The target was the Cyanovirin-N domain-containing protein from Vitrella brassicaformis.

Target sequence: MKTLALLALVFVGVPLSAKAQCRFSSAARTEFTSCPLDTSYIAFDGQRYRALVTLNTCCGNGQYKTRSFTGGFSDVTYCAGPIGSGEYIMTGRWSALGQGGRVEFALRGNEMRGHWWDSSGVQRDWSGTQCCSC

Starting minibinder sequence: SDEDELNASVAELERKVRRLLARIRRRLRKAKDDDDDDDDEIDDLEENYSRAQKLLKKVREIKGSDNYEKKADDLSDAKELFDYLNHQMQ

Here is the predicted structure of the unmutated complex.
Amino acid sequence: MKTLALLALVFVGVPLSAKAQCRFSSAARTEFTSCPLDTSYIAFDGQRYRALVTLNTCCGNGQYKTRSFTGGFSDVTYCAGPIGSGEYIMTGRWSALGQGGRVEFALRGNEMRGHWWDSSGVQRDWSGTQCCSC
Amino acid sequence: SDEDELNASVAELERKVRRLLARIRRRLRKAKDDDDDDDDEIDDLEENYSRAQKLLKKVREIKGSDNYEKKADDLSDAKELFDYLNHQMQ
Repeated sequence: MKTLALLALVFVGVPLSAKAQCRFSSAARTEFTSCPLDTSYIAFDGQRYRALVTLNTCCGNGQYKTRSFTGGFSDVTYCAGPIGSGEYIMTGRWSALGQGGRVEFALRGNEMRGHWWDSSGVQRDWSGTQCCSC
Repeated sequence: SDEDELNASVAELERKVRRLLARIRRRLRKAKDDDDDDDDEIDDLEENYSRAQKLLKKVREIKGSDNYEKKADDLSDAKELFDYLNHQMQ
């Protein structure tokens, strides 16, 4: 009774923060940085625009280049994905034109699925594929 | 026609950029008139005003183009930049 409630509180009271549970993965870093990512993202207006993503092997940074402007990535971390998923994870922050927020990419094979967040925490799609001939 | 629709879309973006410039100018005047001035806010507003001015110049160049395939692409690019600037001013 009290033991079951204590286990429930421990189970509920342990925050399941994906950020805090990132296990650094050199394999993830290798895969994310081996080629540019030919991507597209949903912008604030709900329309989709292309961006070429280039992530650096050192220093936790990178850039994305649209036809209109260049943005940056900072605080980039490369993580192992969930066991058995075949995914590699990149987390970080984006910045452009005086704005910024969170970004998370998942890479499986050559396919990238991801999201970005604005300063208000609104989540939007960012997806693509690896393009070694870019 | 498709060309008429494209030209109308460029004209609409030009109007939107002019309204954005007017909004930034009003906020600059208010920020400079308050005793409670934030120098970082004024600097950000002036930078965004300059970006919006450059965007207006670009939209006017698009408006004058006879290459309709390029005009459509350039309009999409200008909309992307407008979206970022407009969102920041909301």

All structures and changes in binding were computed predictions, and none was checked by experiment.

## Variant 1

Against the target, the Ser76→Trp, Lys79→Ile, Gln88→Leu form was predicted to perform worse than the starting design, which remained the baseline. Trp76 reached target Gln47 and Tyr49, Leu88 added target Leu97, and position 79 stayed peripheral. Binder Tyr84, however, traded its contact with target Tyr41 and its backbone hydrogen bond to Gln99 for packing and a hydrogen bond at Ala96. That rearrangement may have outweighed the added hydrophobic contact.

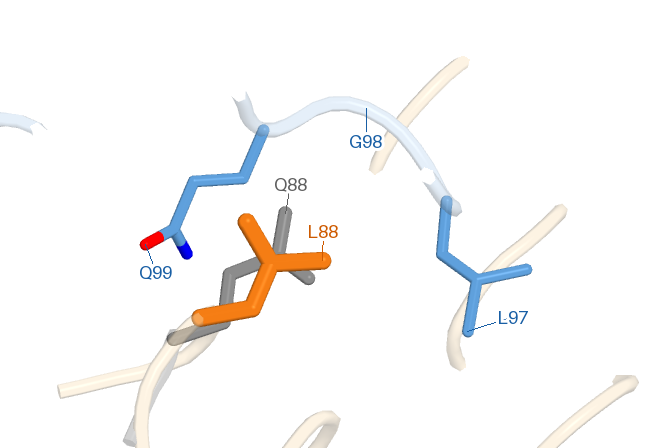
Gln88→Leu near target Leu97, Gly98 and Gln99, with the old side chain gray, the new one orange and target residues blue. Here and below, any dashes link polar atoms that lie close in one sampled model; some don't hold up in repeat predictions, and the text doesn't count them.

## Variant 2

Glu80→Ile, Asp83→Tyr and Gln88→Val were flagged as far looser than the baseline in prediction. The model could not place this binder reliably. Glu80 had hydrogen-bonded to target Tyr41, Thr66 and Ser68, and Asp83 to the backbone of target Phe44 and Asp45. Isoleucine's side chain cannot hydrogen-bond, so lost polar anchoring was a plausible cause.

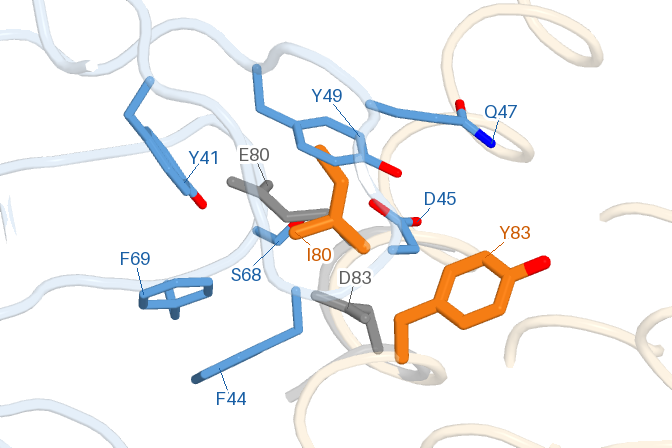
Glu80→Ile and Asp83→Tyr laid onto the baseline pose, near target Tyr41, Phe44, Asp45 and Ser68.

## Variant 3

Predicted binding with Asp44→Ser, Leu81→Tyr and Tyr84→Val improved greatly, and all three entered the baseline. Leu81 had only grazed target Ser68 and Leu97, whereas Tyr81 rested against both and against Phe69. Val84 gave up target Tyr41, Phe44 and Trp94 but kept Phe69, Leu97 and the backbone hydrogen bond to Gln99. Binder Gln88 gained a hydrogen bond to the backbone of target Gly98, and binder Asp77 lost its backbone bond to target Ser68.

Moving the aromatic ring one turn along the third helix may have fitted the target's Phe69 and Leu97 patch better. Binder position 44 had no lasting contact, but no mutation's share was isolated.

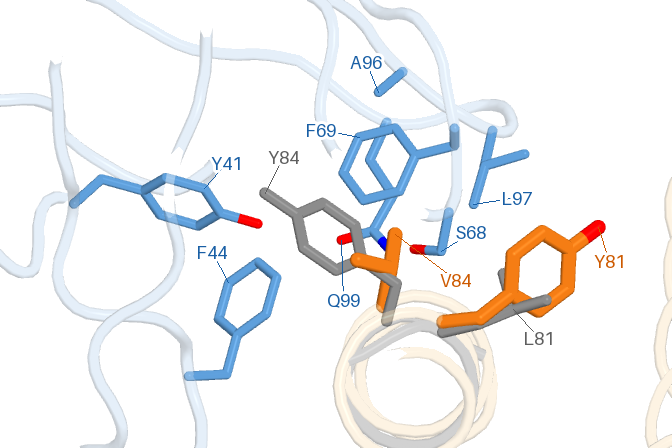
Tyr84→Val and Leu81→Tyr among target Phe44, Ser68, Phe69 and Leu97.

## Variant 4

If the binder underwent Arg60→Lys and His87→Phe, its complex was expected to form far less readily than the baseline's. Phe87 kept histidine's contact with target Phe44 and added Asp118, while position 60 stayed off the interface. These contacts did not explain the loss.

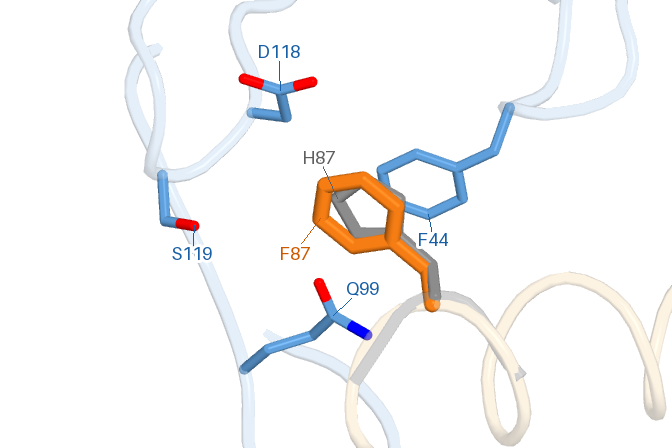
His87→Phe beside target Phe44, Gln99 and Asp118.

## Variant 5

Following Asn48→Leu, Asp83→Ser and His87→Phe, the modelled complex showed improved binding and became the baseline. Ser83 gave up aspartate's hydrogen bonds to the target backbone but stayed against Phe44 and Asp45. It also removed a negative charge beside target Asp45, which probably eased repulsion.

Phe87 lay against target Phe44, Gln99 and Asp118, while Leu48 made no persistent contact. Binder Val84 picked up target Phe44, binder Leu85 picked up target Leu97, and binder Gln88 moved its hydrogen bond from target Gly98 to Leu97. Since His87→Phe also appeared in variant 4, the accompanying mutations seemed to decide the outcome.

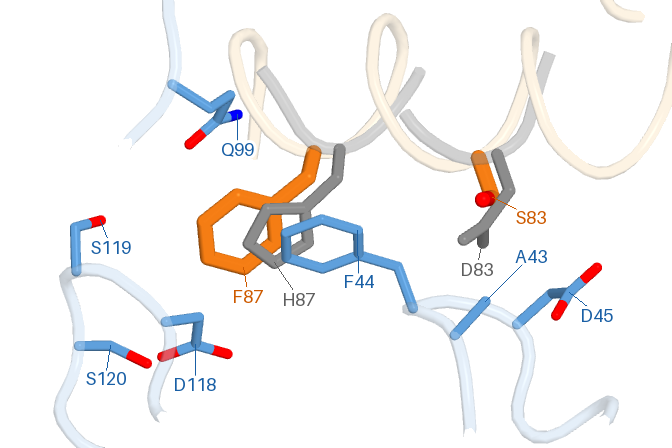
Asp83→Ser and His87→Phe near target Phe44, Asp45, Gln99 and Asp118.

## Variant 6

The Asp77→Asn, Glu80→Ile, Gln88→Leu variant showed far poorer predicted binding than the baseline. No dependable binding geometry emerged. Neutral asparagine could not keep Asp77's salt bridge to target Arg67, and the two hydrophobic replacements could not reproduce the side-chain hydrogen bonds of Glu80 and Gln88. Any of these losses could have contributed.

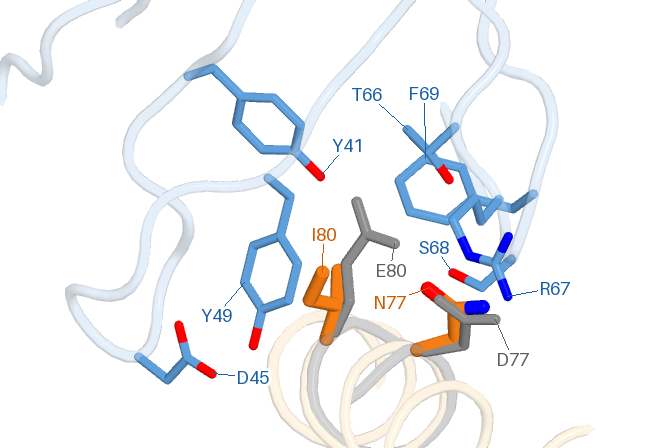
Glu80→Ile and Asp77→Asn laid onto the baseline pose, near target Tyr41, Thr66, Arg67 and Ser68.

## Variant 7

Against the target, the Asp74→Asn, Asp77→Ser, Glu80→Gln form was computed to perform far worse than the baseline. Its placement was uncertain. The mutations removed three negative charges facing the target loop around Arg67, which Asp74 had skimmed and Asp77 had paired with. That loop appeared to favor carboxylates over neutral polar groups.

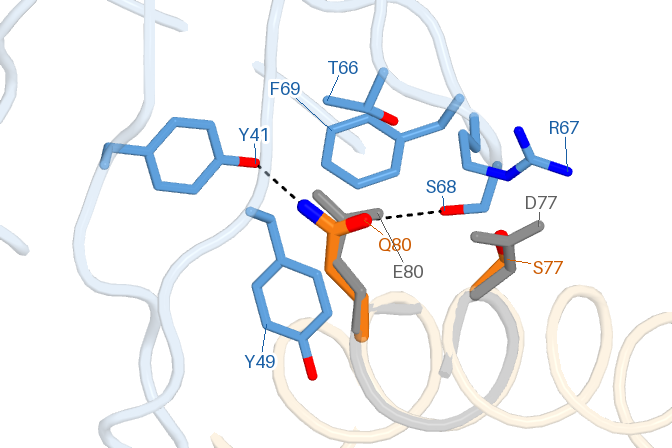
Glu80→Gln and Asp77→Ser near target Tyr41, Thr66, Arg67 and Ser68.

## Variant 8

The prediction flagged Tyr81→Leu, Ser83→Arg and Phe87→His as far looser than the baseline. The binder found no well-defined position. Two mutations restored starting residues, removing the Tyr81 ring from target Phe69 and Leu97 and putting a more polar ring by target Phe44. Arg83 might have paired with target Asp45, but any such benefit was apparently outweighed.

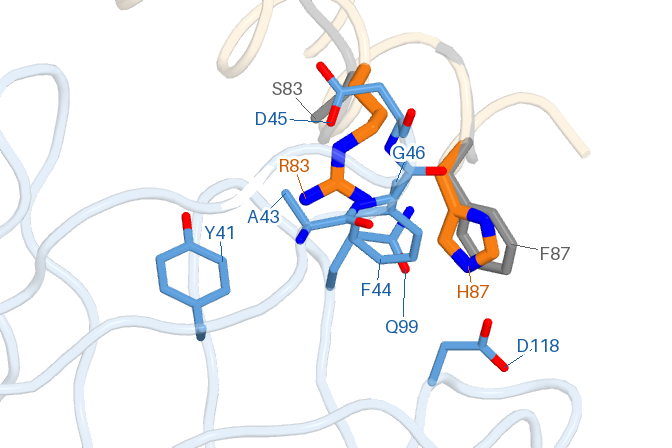
Phe87→His and Ser83→Arg laid onto the baseline pose, near target Phe44, Asp45 and Asp118.

## Variant 9

Computed binding with Glu80→Asp and Gln88→His worsened sharply from the baseline. The complex was too uncertain to read contacts from. Aspartate keeps the charge but is one methylene shorter, so it may have fallen short of the hydroxyls of target Tyr41, Thr66 and Ser68. Replacing Gln88, which had hydrogen-bonded to the backbone of target Leu97, could also have mattered.

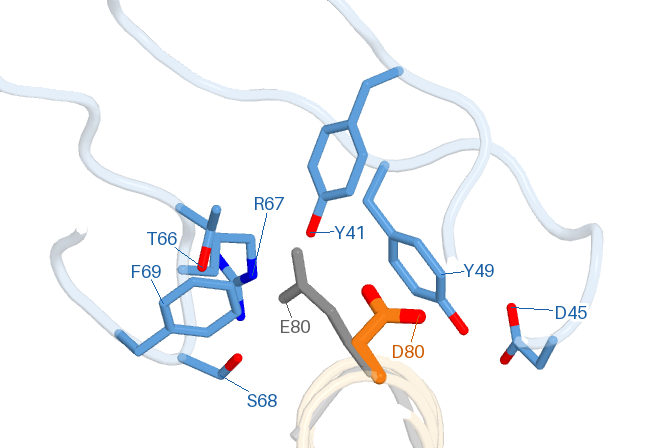
Glu80→Asp laid onto the baseline pose, near target Tyr41, Thr66 and Ser68.

## Variant 10

If the binder took on Glu80→Gln, Phe87→Tyr and Gln88→Tyr, its complex was predicted to form far less readily than the baseline's. No trustworthy arrangement was found. Glutamine has glutamate's reach but is neutral and swaps an acceptor oxygen for a donor group, which may suit the target's hydroxyl cluster poorly. The two bulkier tyrosines were possible causes too.

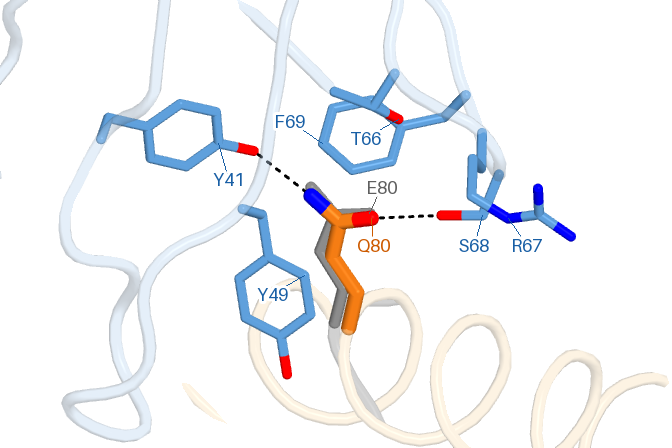
Glu80→Gln beside target Tyr41, Tyr49, Thr66 and Ser68.

## Variant 11

Following Asp34→Ser and Met89→Pro, the complex showed improved predicted binding, and both mutations joined the baseline. Met89 had made no lasting contact, and Pro89 only brushed target Ser119 and Ser120. Its neighbors gained backbone hydrogen bonds, binder Phe87 to target Gln99 and binder Gln90 to target Ser120. Meanwhile binder Arg51 and Gln88 lost hydrogen bonds to the backbone of target Leu97, and Gln88 left target Gln99.

Proline restricts the backbone and may have held the tail in a shape suited to the new bonds. Ser34 lay off the interface, though a contribution from it could not be excluded.

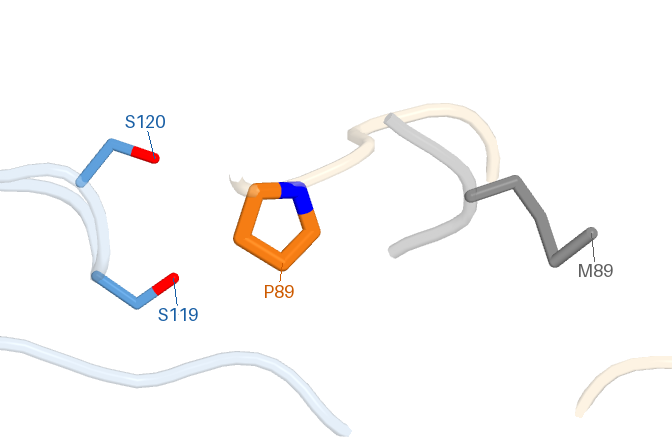
Met89→Pro near target Ser119 and Ser120, with the old binder laid onto the new pose.

## Variant 12

The Glu80→Lys, Leu85→Val, Phe87→Tyr variant showed far poorer modelled binding than the baseline. It could not be positioned with confidence. Lysine put a positive hydrogen-bond donor where an acceptor had served, close to target Arg67, a likely mismatch. The shorter Val85 may also have lost Leu85's reach to target Leu97, and the effect of Tyr87 could not be separated.

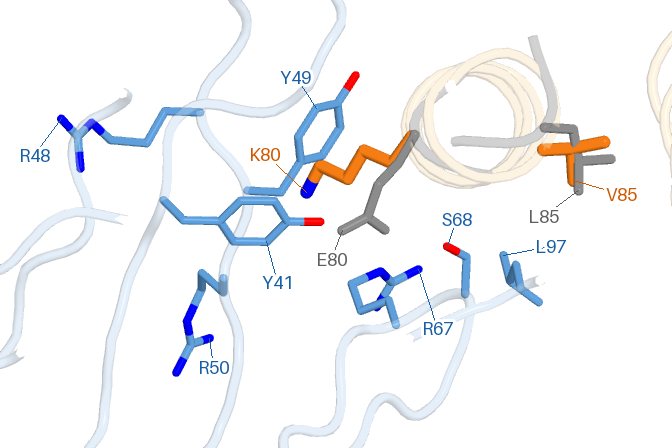
Glu80→Lys and Leu85→Val laid onto the baseline pose, near target Tyr41, Arg67, Ser68 and Leu97.

## Variant 13

Against the target, the Arg51→Thr, Val84→His, Leu85→Ile form was predicted to perform worse than the baseline. Thr51 lost arginine's contact with target Leu97, while Ile85 still met that residue. His84 gained target Tyr41 and kept the backbone bond to Gln99, but no longer packed against it. Less cover on target Leu97, or a polar ring in a hydrophobic patch, could have explained the decline.

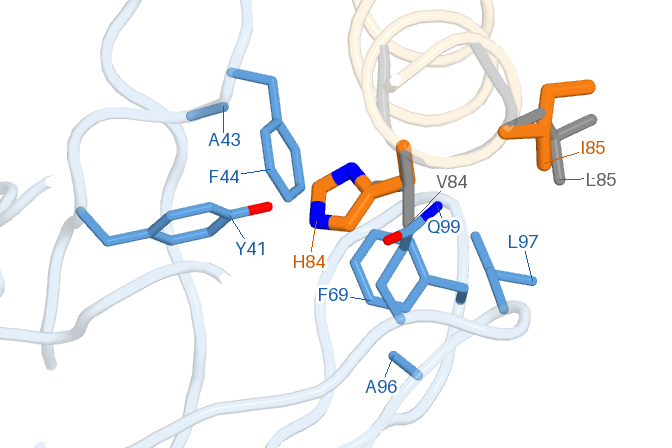
Val84→His and Leu85→Ile among target Tyr41, Phe44, Phe69 and Leu97.

## Variant 14

Arg51→His, Tyr81→Asn and Leu85→Ile were flagged by the computation as far looser than the baseline. His51 and Ile85 both kept contact with target Leu97. Asn81 hydrogen-bonded to the side chain and backbone of target Ser68, but gave up tyrosine's packing against Ser68, Phe69 and Leu97. Losing the ring seemed the likeliest cause, and new contacts from binder Leu48 to target Gly98 and binder Asp77 to target Ser68 did not compensate.

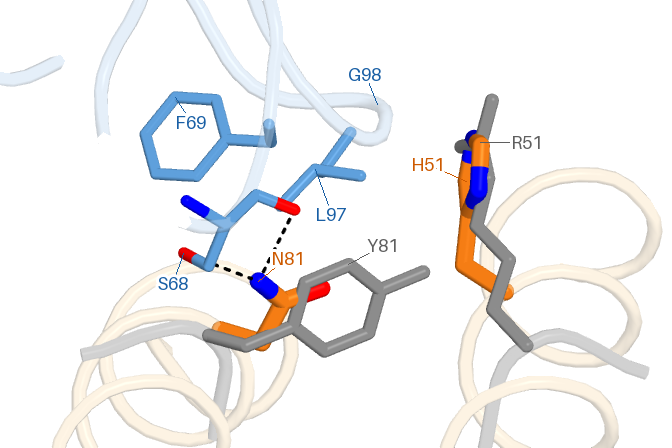
Tyr81→Asn and Arg51→His near target Ser68, Phe69 and Leu97.

## Variant 15

Predicted binding with Arg51→Met, Glu80→Val and Val84→Trp fell far below the baseline. The model settled on no reliable complex. Valine could not replace Glu80's hydrogen bonds, and tryptophan may have crowded the space Val84 had occupied between target Phe44, Phe69 and Leu97. The role of Met51 was unresolved.

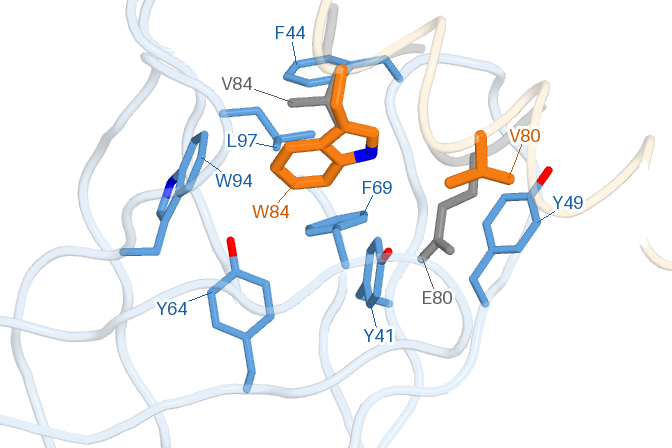
Val84→Trp and Glu80→Val among target Tyr41, Phe44, Phe69 and Trp94.

## Variant 16

If the binder underwent Ser9→Ala, Arg27→Glu and Asp36→Pro, its complex was expected to form about as readily as the baseline's, and the mutations were not kept. These positions, in the first helix and the following loop, had no stable target contact before or after. That probably explained why even a charge reversal was tolerated.

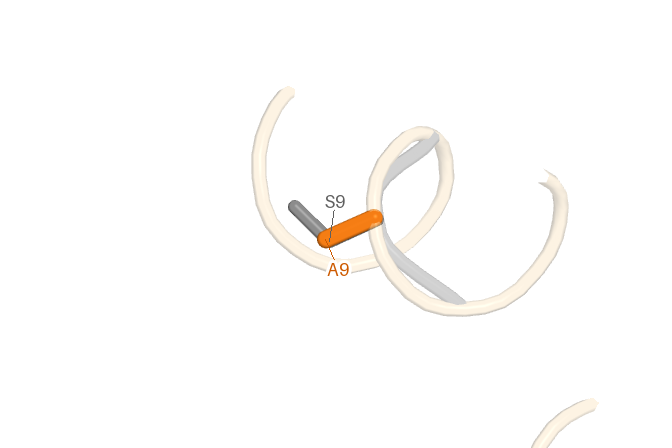
Ser9→Ala, with no target residue close enough to be drawn.

## Variant 17

Following Asp77→Ser, Glu80→Asp and Pro89→Tyr, the modelled complex showed severely impaired binding relative to the baseline. Its geometry was unresolved. The mutations removed the charge that had paired with target Arg67, shortened the side chain that had reached the target's hydroxyl cluster, and lifted proline's restraint on the tail. Each was a plausible cost.

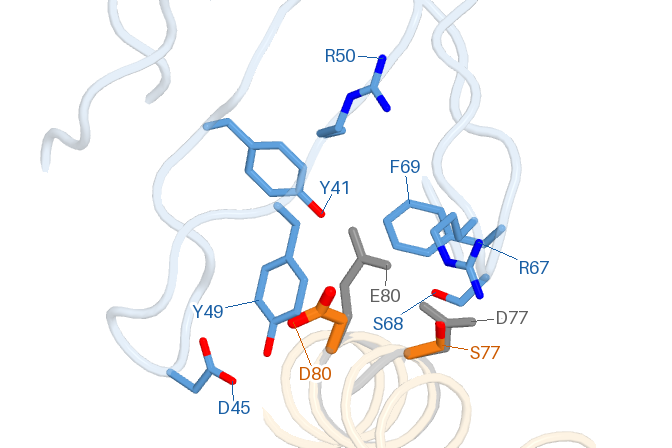
Glu80→Asp and Asp77→Ser laid onto the baseline pose, near target Tyr41, Arg67 and Ser68.

## Variant 18

The Phe87→Asn, Pro89→His variant showed poorer predicted binding than the baseline. Asn87 retained target Phe44 but lost Gln99 and Asp118, including the backbone bond to Gln99. His89 only grazed target Ser120, and binder Gln90 lost its backbone bond there. A smaller side chain and a freer tail may have cost more than binder Arg51 recovered by hydrogen-bonding again to the backbone of target Leu97.

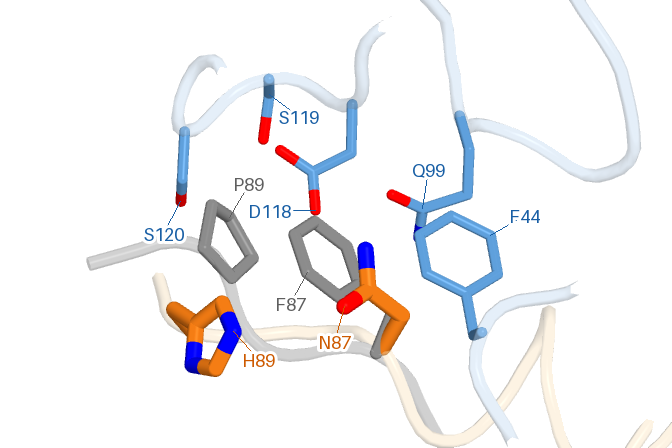
Phe87→Asn and Pro89→His near target Phe44, Gln99, Asp118 and Ser120.

## Variant 19

Against the target, the Arg51→Lys, Val84→Leu, Pro89→Glu form was computed to perform far worse than the baseline. Lys51 kept target Leu97 and Leu84 added target Ala96, but binder Tyr81 lost target Ser68. Glu89 made no lasting contact, and the tail's backbone bonds to target Gln99 and Ser120 disappeared, as in variant 18. This again suggested that proline organized the tail, though the larger Leu84 may also have disturbed the fit.

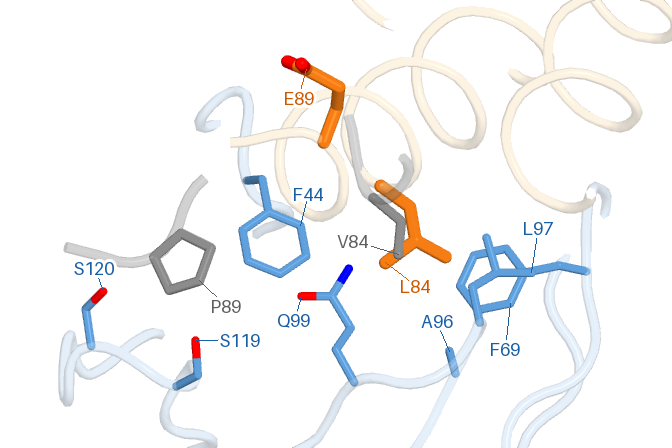
Val84→Leu and Pro89→Glu near target Ala96, Leu97, Gln99 and Ser120.

## Final design

The best design was variant 11, predicted to bind far better than the start and modelled with a confident interface. It carried Asp34→Ser, Asp44→Ser, Asn48→Leu, Leu81→Tyr, Asp83→Ser, Tyr84→Val, His87→Phe and Met89→Pro.

Final sequence: SDEDELNASVAELERKVRRLLARIRRRLRKAKDSDDDDDDEIDSLEELYSRAQKLLKKVREIKGSDNYEKKADDLSDAKEYFSVLNFQPQ

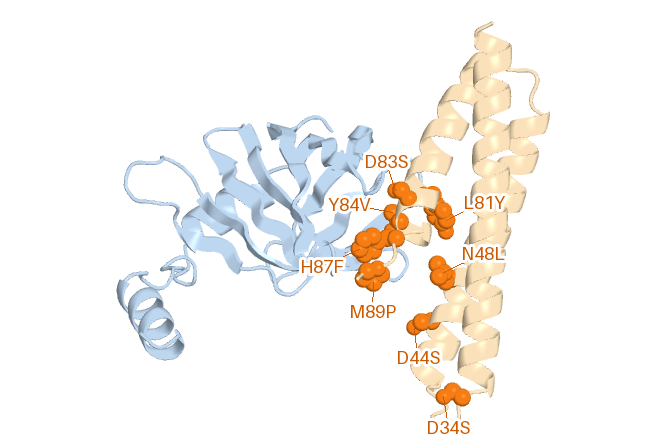
The final complex, with the target pale blue, the binder pale orange and side chains that differ from the start as orange spheres.

## What this target wants

The predictions favored an interface carried by the binder's third helix and tail, although every variant combined mutations, so single-position preferences remained inferences. The favored polar anchors were Glu80, with the length and charge to engage target Tyr41, Thr66 and Ser68, and Asp77, opposite target Arg67. Every variant that replaced Glu80, whether with Asp, Gln, Ile, Val or Lys, was predicted to bind far worse.

Over target Phe44, Phe69 and Leu97, the predictions favored aromatic rings at binder positions 81 and 87 and a compact hydrophobic residue at 84, with binder Leu85 and Arg51 also covering target Leu97. They preferred a small neutral residue at 83, beside target Asp45, and proline at 89, which accompanied backbone bonds to target Gln99 and Ser120.

They argued against removing the acidic anchors, placing small polar residues at 81 or 87, enlarging 84 and replacing Pro89. Added contacts alone did not reliably improve predicted binding.